User: How can an antibody grip a mostly helical surface where acidic and basic side chains crowd together beside a small hydrophobic loop? The target is a bacterial DNA binding HTH domain-containing protein, and the binder is an Fv.

Target sequence: MQIRPRLEALIDDMLDGHILLDEALEEFEKLYIEKAYTRNKKRISHTAAALGIHRNTISKRVNSYRAEERKHQQNGARRRGNSKAH

Starting design: VH: EVQLVESGGGVVQPGRSLRLSCAASGFDIDDYKMHWVRQAPGKGPEWVAVIIGRGDRTHSADSVKGRFTISRDNSFNTLYLQMNSLGPEDTAVYYCARLPKMESLTQPSARIDFWGQGTLVTVSS VL: QSVLTQPPSVSGAPGQRVTISCTGSSSNIGAGFGVHWYQQLPGRAPKLLIFDNNKRPSGVPDRFSGSKSGTSASLAITGLQTEDEAYYYCQSRKINSYELVFGGGTKVTVL

Backbone model:
């Protein structure tokens, strides 16, 4: 399967949905790093080496995504007991 | 807690410059789209500029393009608006505004979840 | 002039219902972007009241509600109270832009 035609189709869908460039780049980066992280057995230094990105950047991104994932899992409980999280 | 505190407003003559600051606390400013929005007396809010957390990209309203520059200093967690060649039309309360982190995958949202208290800029002879 | 159109004022007696319209175009509300509403008390900064057409942030009473249809949106306040006297602004986004677009504001007066 050709990668370019699939990417172009995805980009068309994003443009039809009025997704701004920074939003698309952020989502793509997140998915790319998450996939790479899993493929490198969740090891920060190996993931950084594989992607050619400084390990501090990978660490910051991965920690941010873990925080988002915990928040997403709690959304099924609709604001976990009305806590006033800051 | 999230707080946004603007400063640097004042009374200036036409043609002069001012630099506004917005000190942020409770979050990292480089993780969010940050905007300046102004409100002239008796009028609705008007968008001025945005700085996007990744890649230092900025955009501004046509009415201020070339005169106003939005920037940030992540070391002090502070947003700036450099305002040059000020005219009476620029008289307003200036707010810094935060948009939430990336919206859900299914719908873009551009709501402002926090406003600062504002700083008044008056341009008069 | 403001990009979104709102009536300059509405009024009602305590306990009554008032509505505020917000009219945009295909370049903003009509492109499918959410409509957000802000309450501005005298001398204060605006505060988010309704987001994504009909959602309330924590702490906003259910007597505030919103809706959207086509290129227009509406804010309803039921059980009107004296503390609801304020300016109300609608907001959306311009298509293919980072620009935020606002209404000119509606003053709600409680009689």
């Amino acid at each position: 399967m050709q990668i370019r035609p699939r990417l172009e189709a995805l980009i068309d869908d994003m443009l039809d949905g009025h997704i701004l460039l920074d939003e698309a780049l952020e989502e793509f980066e997140k998915l790319y790093i998450e996939k790479a992280y899993t493929r490198n057995k969740k090891r920060i230094s190996h993931t950084a080496a594989a992607l050619g990105i400084h390990r501090n950047t990978i660490s910051k991104r991965v920690n941010s995504y873990r925080a988002e994932e915990r928040k997403h899992q709690q959304n099924g409980a609709r604001r976990r007991g009305n806590s006033k999280a800051h | 807690e999230v707080q946004l505190v603007e400063s640097g407003g004042g009374v200036v003559q036409p043609g002069r410059s001012l630099r506004l600051s917005c000190a942020a606390s409770g979050f990292d400013i480089d993780d969010y789209k940050m905007h300046w929005v102004r409100q002239a007396p008796g009028k609705g809010p008007e968008w001025v500029a945005v700085i996007i957390g990744r890649g230092d990209r900025t955009h501004s309203a046509d009415s201020v393009k070339g005169r106003f520059t939005i920037s940030r200093d992540n070391s002090f967690n502070t947003l700036y608006l450099q305002m040059n060649s000020l005219g009476p039309e620029d008289t307003a309360v200036y707010y810094c505004a935060r948009l939430p982190k990336m919206e859900s995958l299914t719908q873009p949202s551009a709501r402002i979840d926090f406003w600062g208290q504002g700083t008044l800029v008056t341009v008069s002879s | 002039q403001s990009v979104l159109t709102q009536p300059p004022s509405v009024s009602g007696a305590p306990g009554q219902r008032v509505t505020i319209s917000c009219t945009g175009s295909s370049s903003n509300i009509g492109a499918g972007f959410g409509v957000h509403w802000y309450q501005q008390l005298p001398g204060r900064a605006p505060k988010l009241l309704i987001f994504d057409n009909n959602k309330r942030p924590s702490g906003v009473p259910d007597r505030f509600s919103g809706s959207k249809s086509g290129t227009s949106a509406s804010l309803a306040i039921t059980g009107l109270q004296t503390e609801d006297e304020a300016y109300y602004y609608c907001q959306s986004r311009k298509i293919n832009s980072y620009e935020l677009v606002f209404g000119g504001g509606t003053k709600v007066t409680v009689l």

Model: It must complement those charges while covering the nonpolar patch. Every structure and binding outcome here is computed rather than measured. H: and L: mark heavy and light chain residues, target residues have no prefix, and numbering is sequential along each chain.

User: Does L:S97K make a worse binder than the starting design?

Model: No, it is predicted to bind about the same. In CDR-L3, lysine only grazes L20, as serine does. The pose shifts and L:R93 loses its hydrogen bond to the H18 backbone. The start remains the running best.

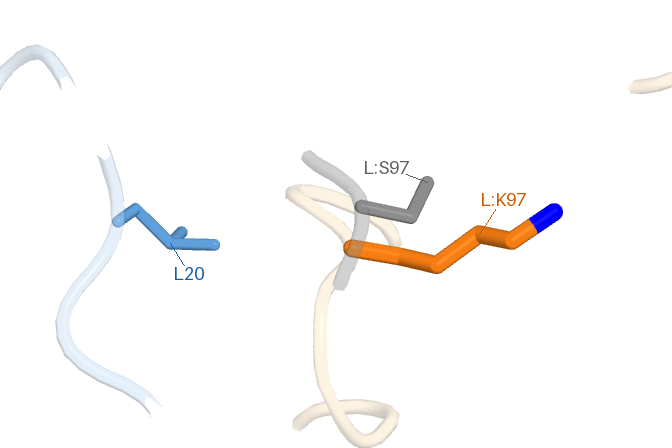
L:S97K is shown near L20, with the old side chain gray, the new one orange and target residues blue. Each close-up shows one of several predicted models, with close polar atoms joined by dashes; a bond that most other predictions lack is treated as absent in the text.

User: What is the net effect of H:G53K+L:F51L?

Model: A predicted gain in binding, so both edits carry forward. Glycine in CDR-H2 has no stable contact, whereas lysine brushes E26. Framework position L:51 stays off the target. As the pose shifts, H:R54 settles against D22 and leaves the like-charged R61. Better charge matching may help, but neither edit is isolated.

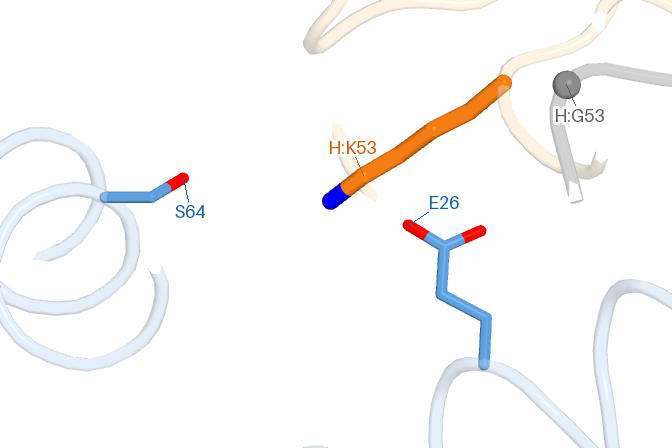
H:G53K is shown with E26 and S64.

User: Does H:K53H+L:S97L give better affinity than the running best has?

Model: No, poorer predicted affinity. The old residues lightly touch E26 and L20, respectively, but the variant cannot be placed reliably, leaving no new contacts to interpret.

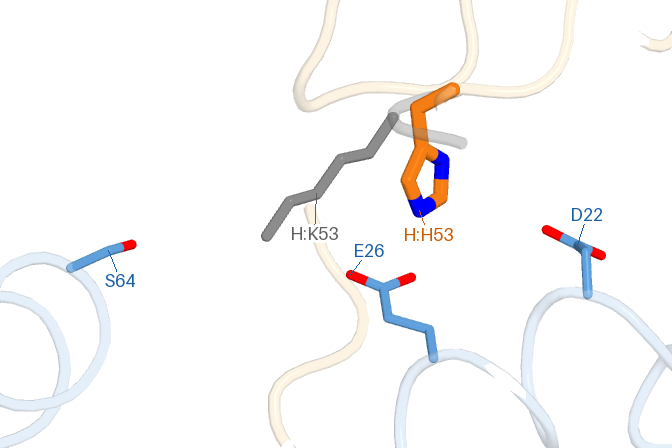
H:K53H is shown with D22, E26 and S64.

User: Does the H:R111Y variant bind less or more avidly?

Model: About equally avidly, by prediction, so it is not kept. Arginine in CDR-H3 has no lasting contact, and tyrosine only skims N75. The binder shifts, taking H:R54 off D22.

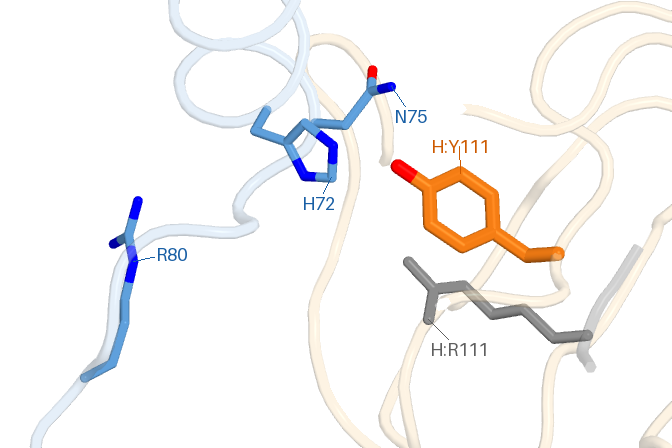
H:R111Y is shown with H72, N75 and R80.

User: How does H:S104A+L:R56I fare?

Model: Its modelled binding is about equal, and the running best stands. H:104 stays clear of the target. In CDR-L2, isoleucine replaces an unengaged arginine, lies against R78 and R80, and forms a backbone hydrogen bond with R78. Its neighbours add backbone bonds, perhaps offset by L:K55 nearing the like-charged R79 and H:R54 leaving D22.

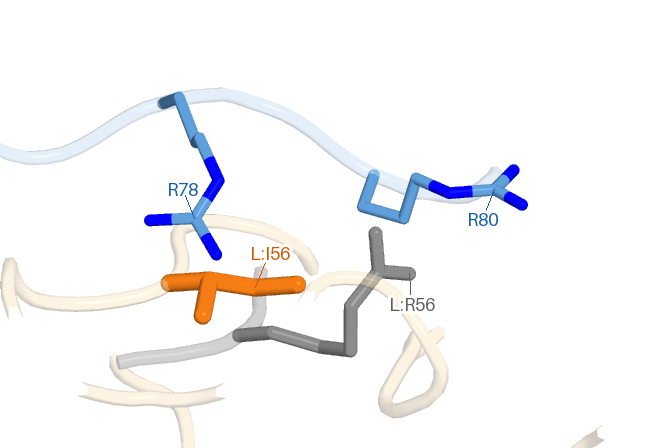
L:R56I is shown with R78 and R80.

User: Is the binder worse after H:E103T+H:A110S?

Model: No, it is expected to bind about the same, and neither edit is kept. Both CDR-H3 positions begin without stable contacts. Threonine comes to rest against H72, to no evident benefit, while serine finds no partner.

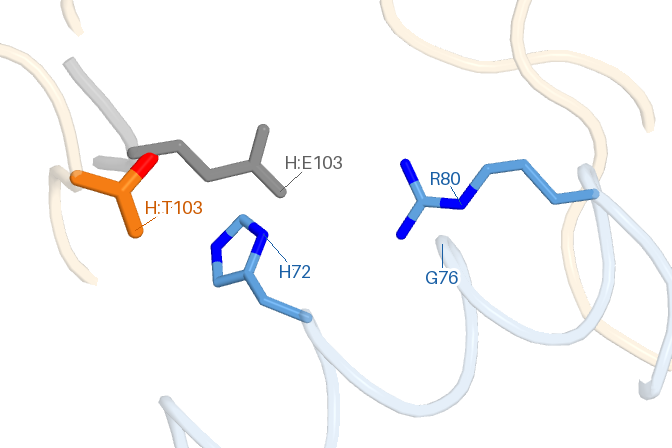
H:E103T is shown with H72, G76 and R80.

User: What is the net effect of H:P108S+L:Y98R?

Model: A predicted loss in binding. In the running best, H:P108 sits against I19, while L:Y98 covers L20 and hydrogen-bonds to D22. Polar replacements may suit that hydrophobic loop poorly, but the variant has no dependable pose, and either edit could be responsible.

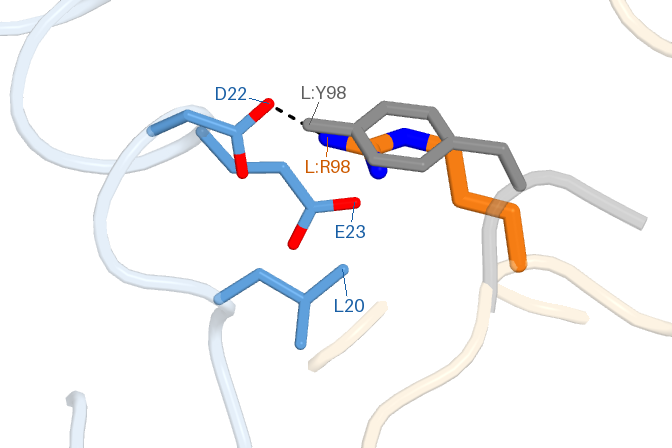
L:Y98R is shown with L20, D22 and E23.

User: Does L:K55N+L:Y98G improve affinity?

Model: No, computed affinity is poorer. Glycine keeps only a faint touch on L20 and loses tyrosine's hydrogen bond to D22. In CDR-L2, asparagine gains packing against R79, and the shifted pose adds salt bridges elsewhere. Losing the ring plausibly outweighs these gains, though the edits are not separated.

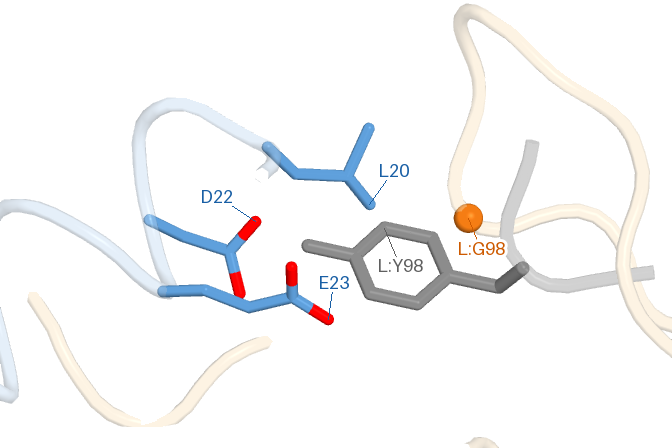
L:Y98G is shown with L20, D22 and E23.

User: Does H:T106D+H:R111Y bind less or more avidly than the running best?

Model: More avidly, by prediction, and both edits carry forward. H:106 has no stable contact before or after, but tyrosine now hydrogen-bonds to N75. The pose shifts, pairing H:D31 with K60 and H:K33 with D22, and bringing H:K101 against E26. Since H:R111Y alone is neutral, the aspartate seems to matter, by itself or together with tyrosine.

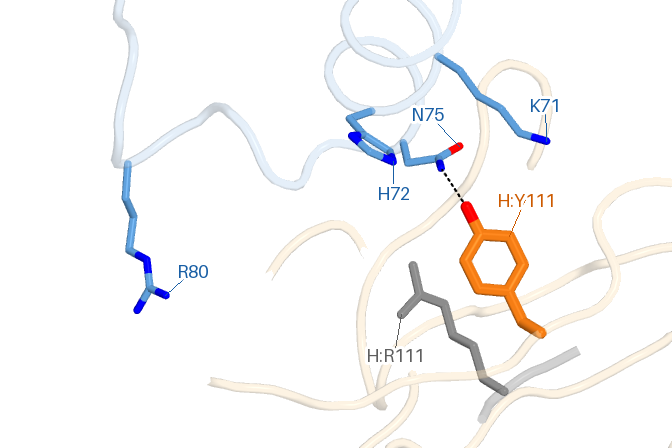
H:R111Y is shown with K71, H72, N75 and R80.

User: How does H:K53G+H:D106L fare?

Model: Far worse in predicted binding. H:K53 sits near the like-charged R61, glycine touches nothing, and H:106 remains unengaged, so local contacts do not explain it. Elsewhere, H:D30 and H:D31 lose their salt bridges to K60, and H:K101 leaves E26. One or both positions may support the interface indirectly.

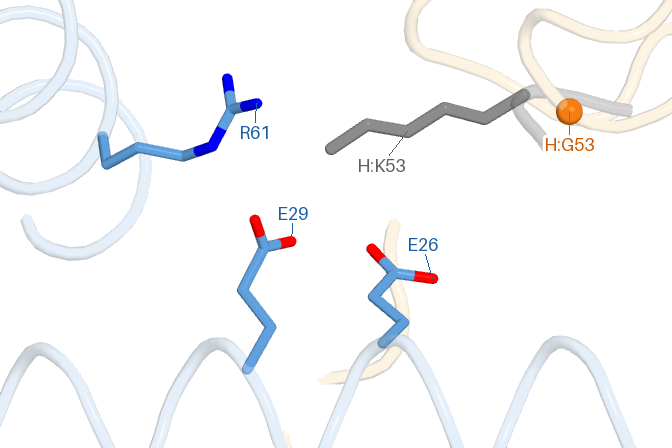
H:K53G is shown with E26, E29 and R61.

User: Is the binder worse after H:E103T+H:Y111R?

Model: Yes, it is predicted to bind worse. Threonine retains glutamate's packing against H72 and adds a hydrogen bond, but arginine gives up the bond to N75. H:K101 also loses packing with E26, and H:D113 with K71. The reversal at H:111 is the likelier cause, as H:E103T appears in an earlier neutral pair, but this trial cannot settle it.

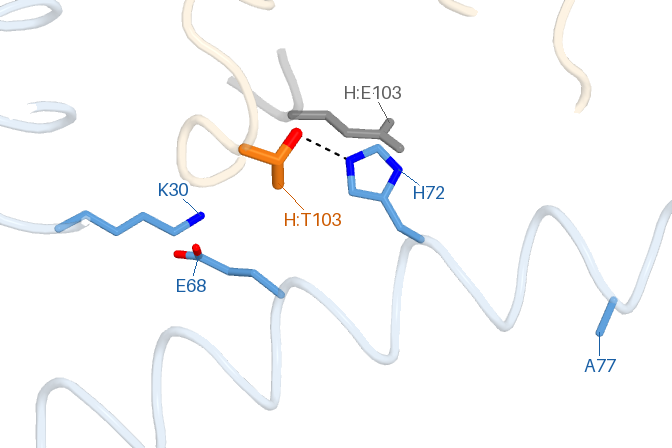
H:E103T is shown with K30, E68, H72 and A77.

User: What is the net effect of H:D28N?

Model: Essentially none on computed binding, so aspartate stays. The neutral amide in CDR-H1 loses a salt bridge to K60. Nearby binder aspartates may make that pairing dispensable.

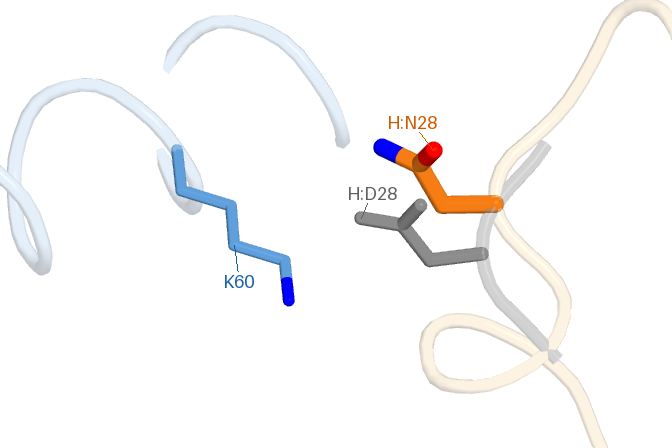
H:D28N is shown with K60.

User: Does H:D113Q give better affinity?

Model: No, poorer predicted affinity. This CDR-H3 aspartate lies against K71 in a salt bridge, whereas glutamine merely brushes N75. The links from H:K33 to D22, H:K101 to E26 and H:Y111 to N75 also go, suggesting that this charge helps position the wider interface.

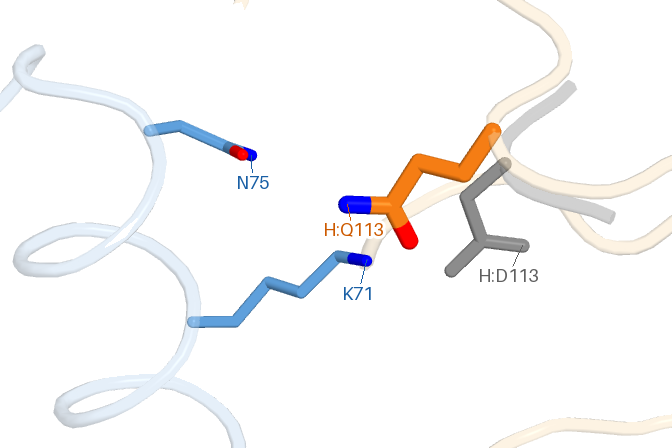
H:D113Q is shown with K71 and N75.

User: Does H:Y32E+L:Y98W bind less or more avidly?

Model: About equally avidly in the model, so neither edit is kept. Tryptophan covers L20, D22 and E23 but lacks tyrosine's hydrogen bond to D22. In CDR-H1, glutamate replaces an unengaged tyrosine and pairs with K71, but also approaches the acidic E68. Salt bridges elsewhere form and break, so the effects may cancel.

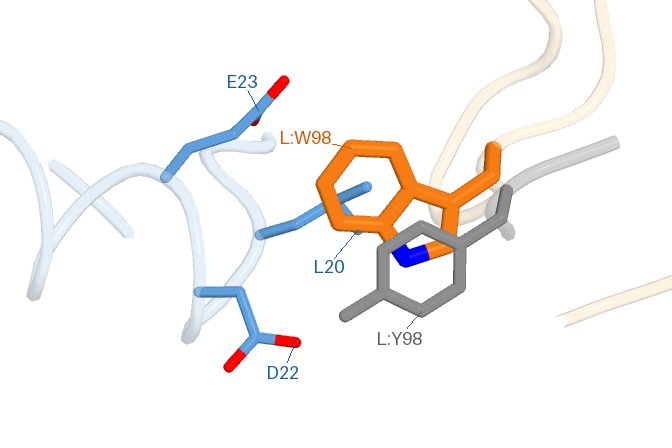
L:Y98W is shown with L20, D22 and E23.

User: How does H:I52L fare?

Model: It fares better in predicted binding and becomes the running best. Leucine touches D22 less than isoleucine does, but neighbouring H:K53 leaves R61 for a salt bridge with E26, and H:R54 pairs with E29. Moving the side chain's branch point may let CDR-H2 align its positive charges with these acids.

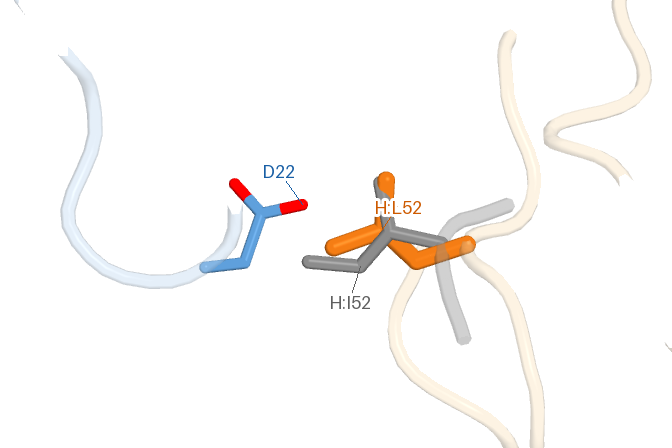
H:I52L is shown with D22.

User: Is the binder worse after H:R57Q?

Model: No, its expected binding is about the same, and arginine stays. This CDR-H2 residue only grazes D22, and glutamine makes no lasting contact, so little seems to depend on it.

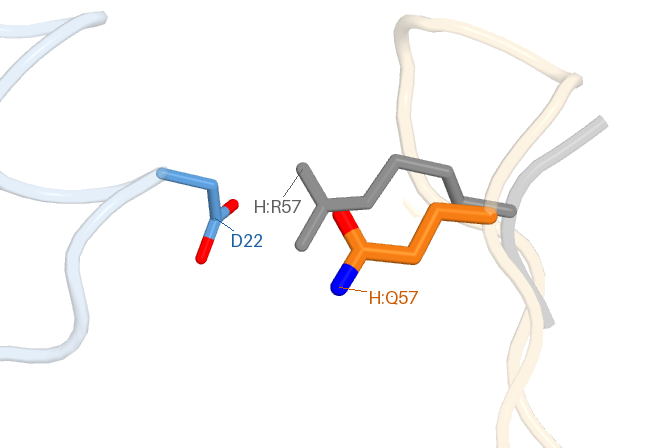
H:R57Q is shown with D22.

User: What is the net effect of H:K101H?

Model: A loss in predicted binding. This CDR-H3 lysine lies along E26, E27 and E68 and forms a salt bridge with E27, despite K30 nearby. Histidine hydrogen-bonds to E26, E27 and H72, but the salt bridge goes, as does that between H:K33 and E23. A shorter, mostly neutral side chain probably suits this acidic patch less well.

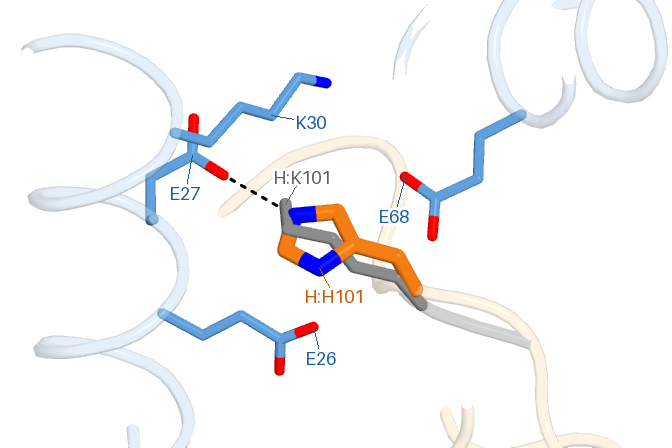
H:K101H is shown with E26, E27, K30 and E68.

User: Does H:G55S give better affinity?

Model: Yes, better predicted affinity, and it is kept. Neither residue contacts the target steadily, and L:R93 loses its hold on H18 and L20, so the contacts do not explain the gain. Serine might restrict the flexibility of CDR-H2.

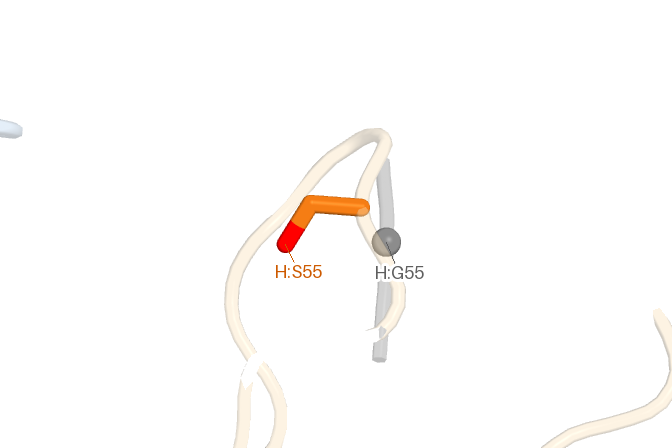
H:G55S is shown with no target residue close enough to draw.

User: Which design is best overall, and what does this target want?

Model: The best carries H:I52L+H:G53K+H:G55S+H:T106D+H:R111Y+L:F51L. It is predicted to bind far better than the start, with moderate confidence in its interface.

Final design: VH: EVQLVESGGGVVQPGRSLRLSCAASGFDIDDYKMHWVRQAPGKGPEWVAVILKRSDRTHSADSVKGRFTISRDNSFNTLYLQMNSLGPEDTAVYYCARLPKMESLDQPSAYIDFWGQGTLVTVSS VL: QSVLTQPPSVSGAPGQRVTISCTGSSSNIGAGFGVHWYQQLPGRAPKLLILDNNKRPSGVPDRFSGSKSGTSASLAITGLQTEDEAYYYCQSRKINSYELVFGGGTKVTVL

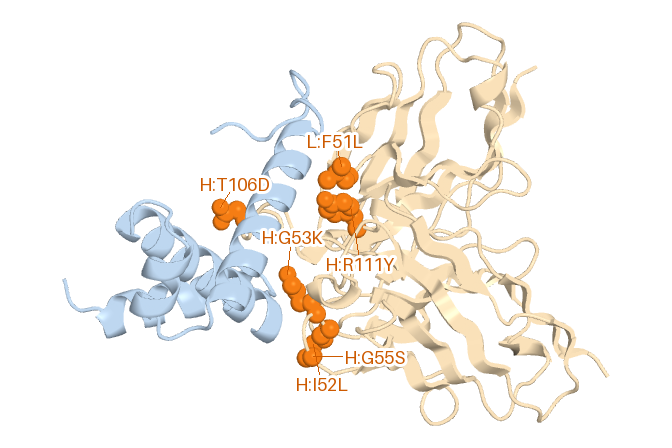
The final complex is shown with the target pale blue, the binder pale orange and side chains that differ from the start as orange spheres.

The predictions favor positive side chains along the acidic helix: H:K33 at D22 and E23, H:K53 at E26, H:R54 at E29 and H:K101 at E27. Acids meet the target's lysines, with H:D113 at K71, and H:D31 and the more dispensable H:D28 at K60. The hydrophobic loop takes nonpolar cover: H:L105 and H:P108 on I19, L:F33 and L:I95 on H18, and an aromatic ring at L:98 over L20. Several of these roles rest on the modelled structure alone.

They also favor H:L52, H:S55 and the pairing of H:D106 with H:Y111, perhaps for shaping the loops, since of these only H:L52 holds a steady contact in the final model. They argue against neutralizing H:K101 or H:D113 and, from paired edits, against removing the ring at L:98 or replacing H:K53 and H:D106 together. Added peripheral contacts alone do not assure better predicted binding.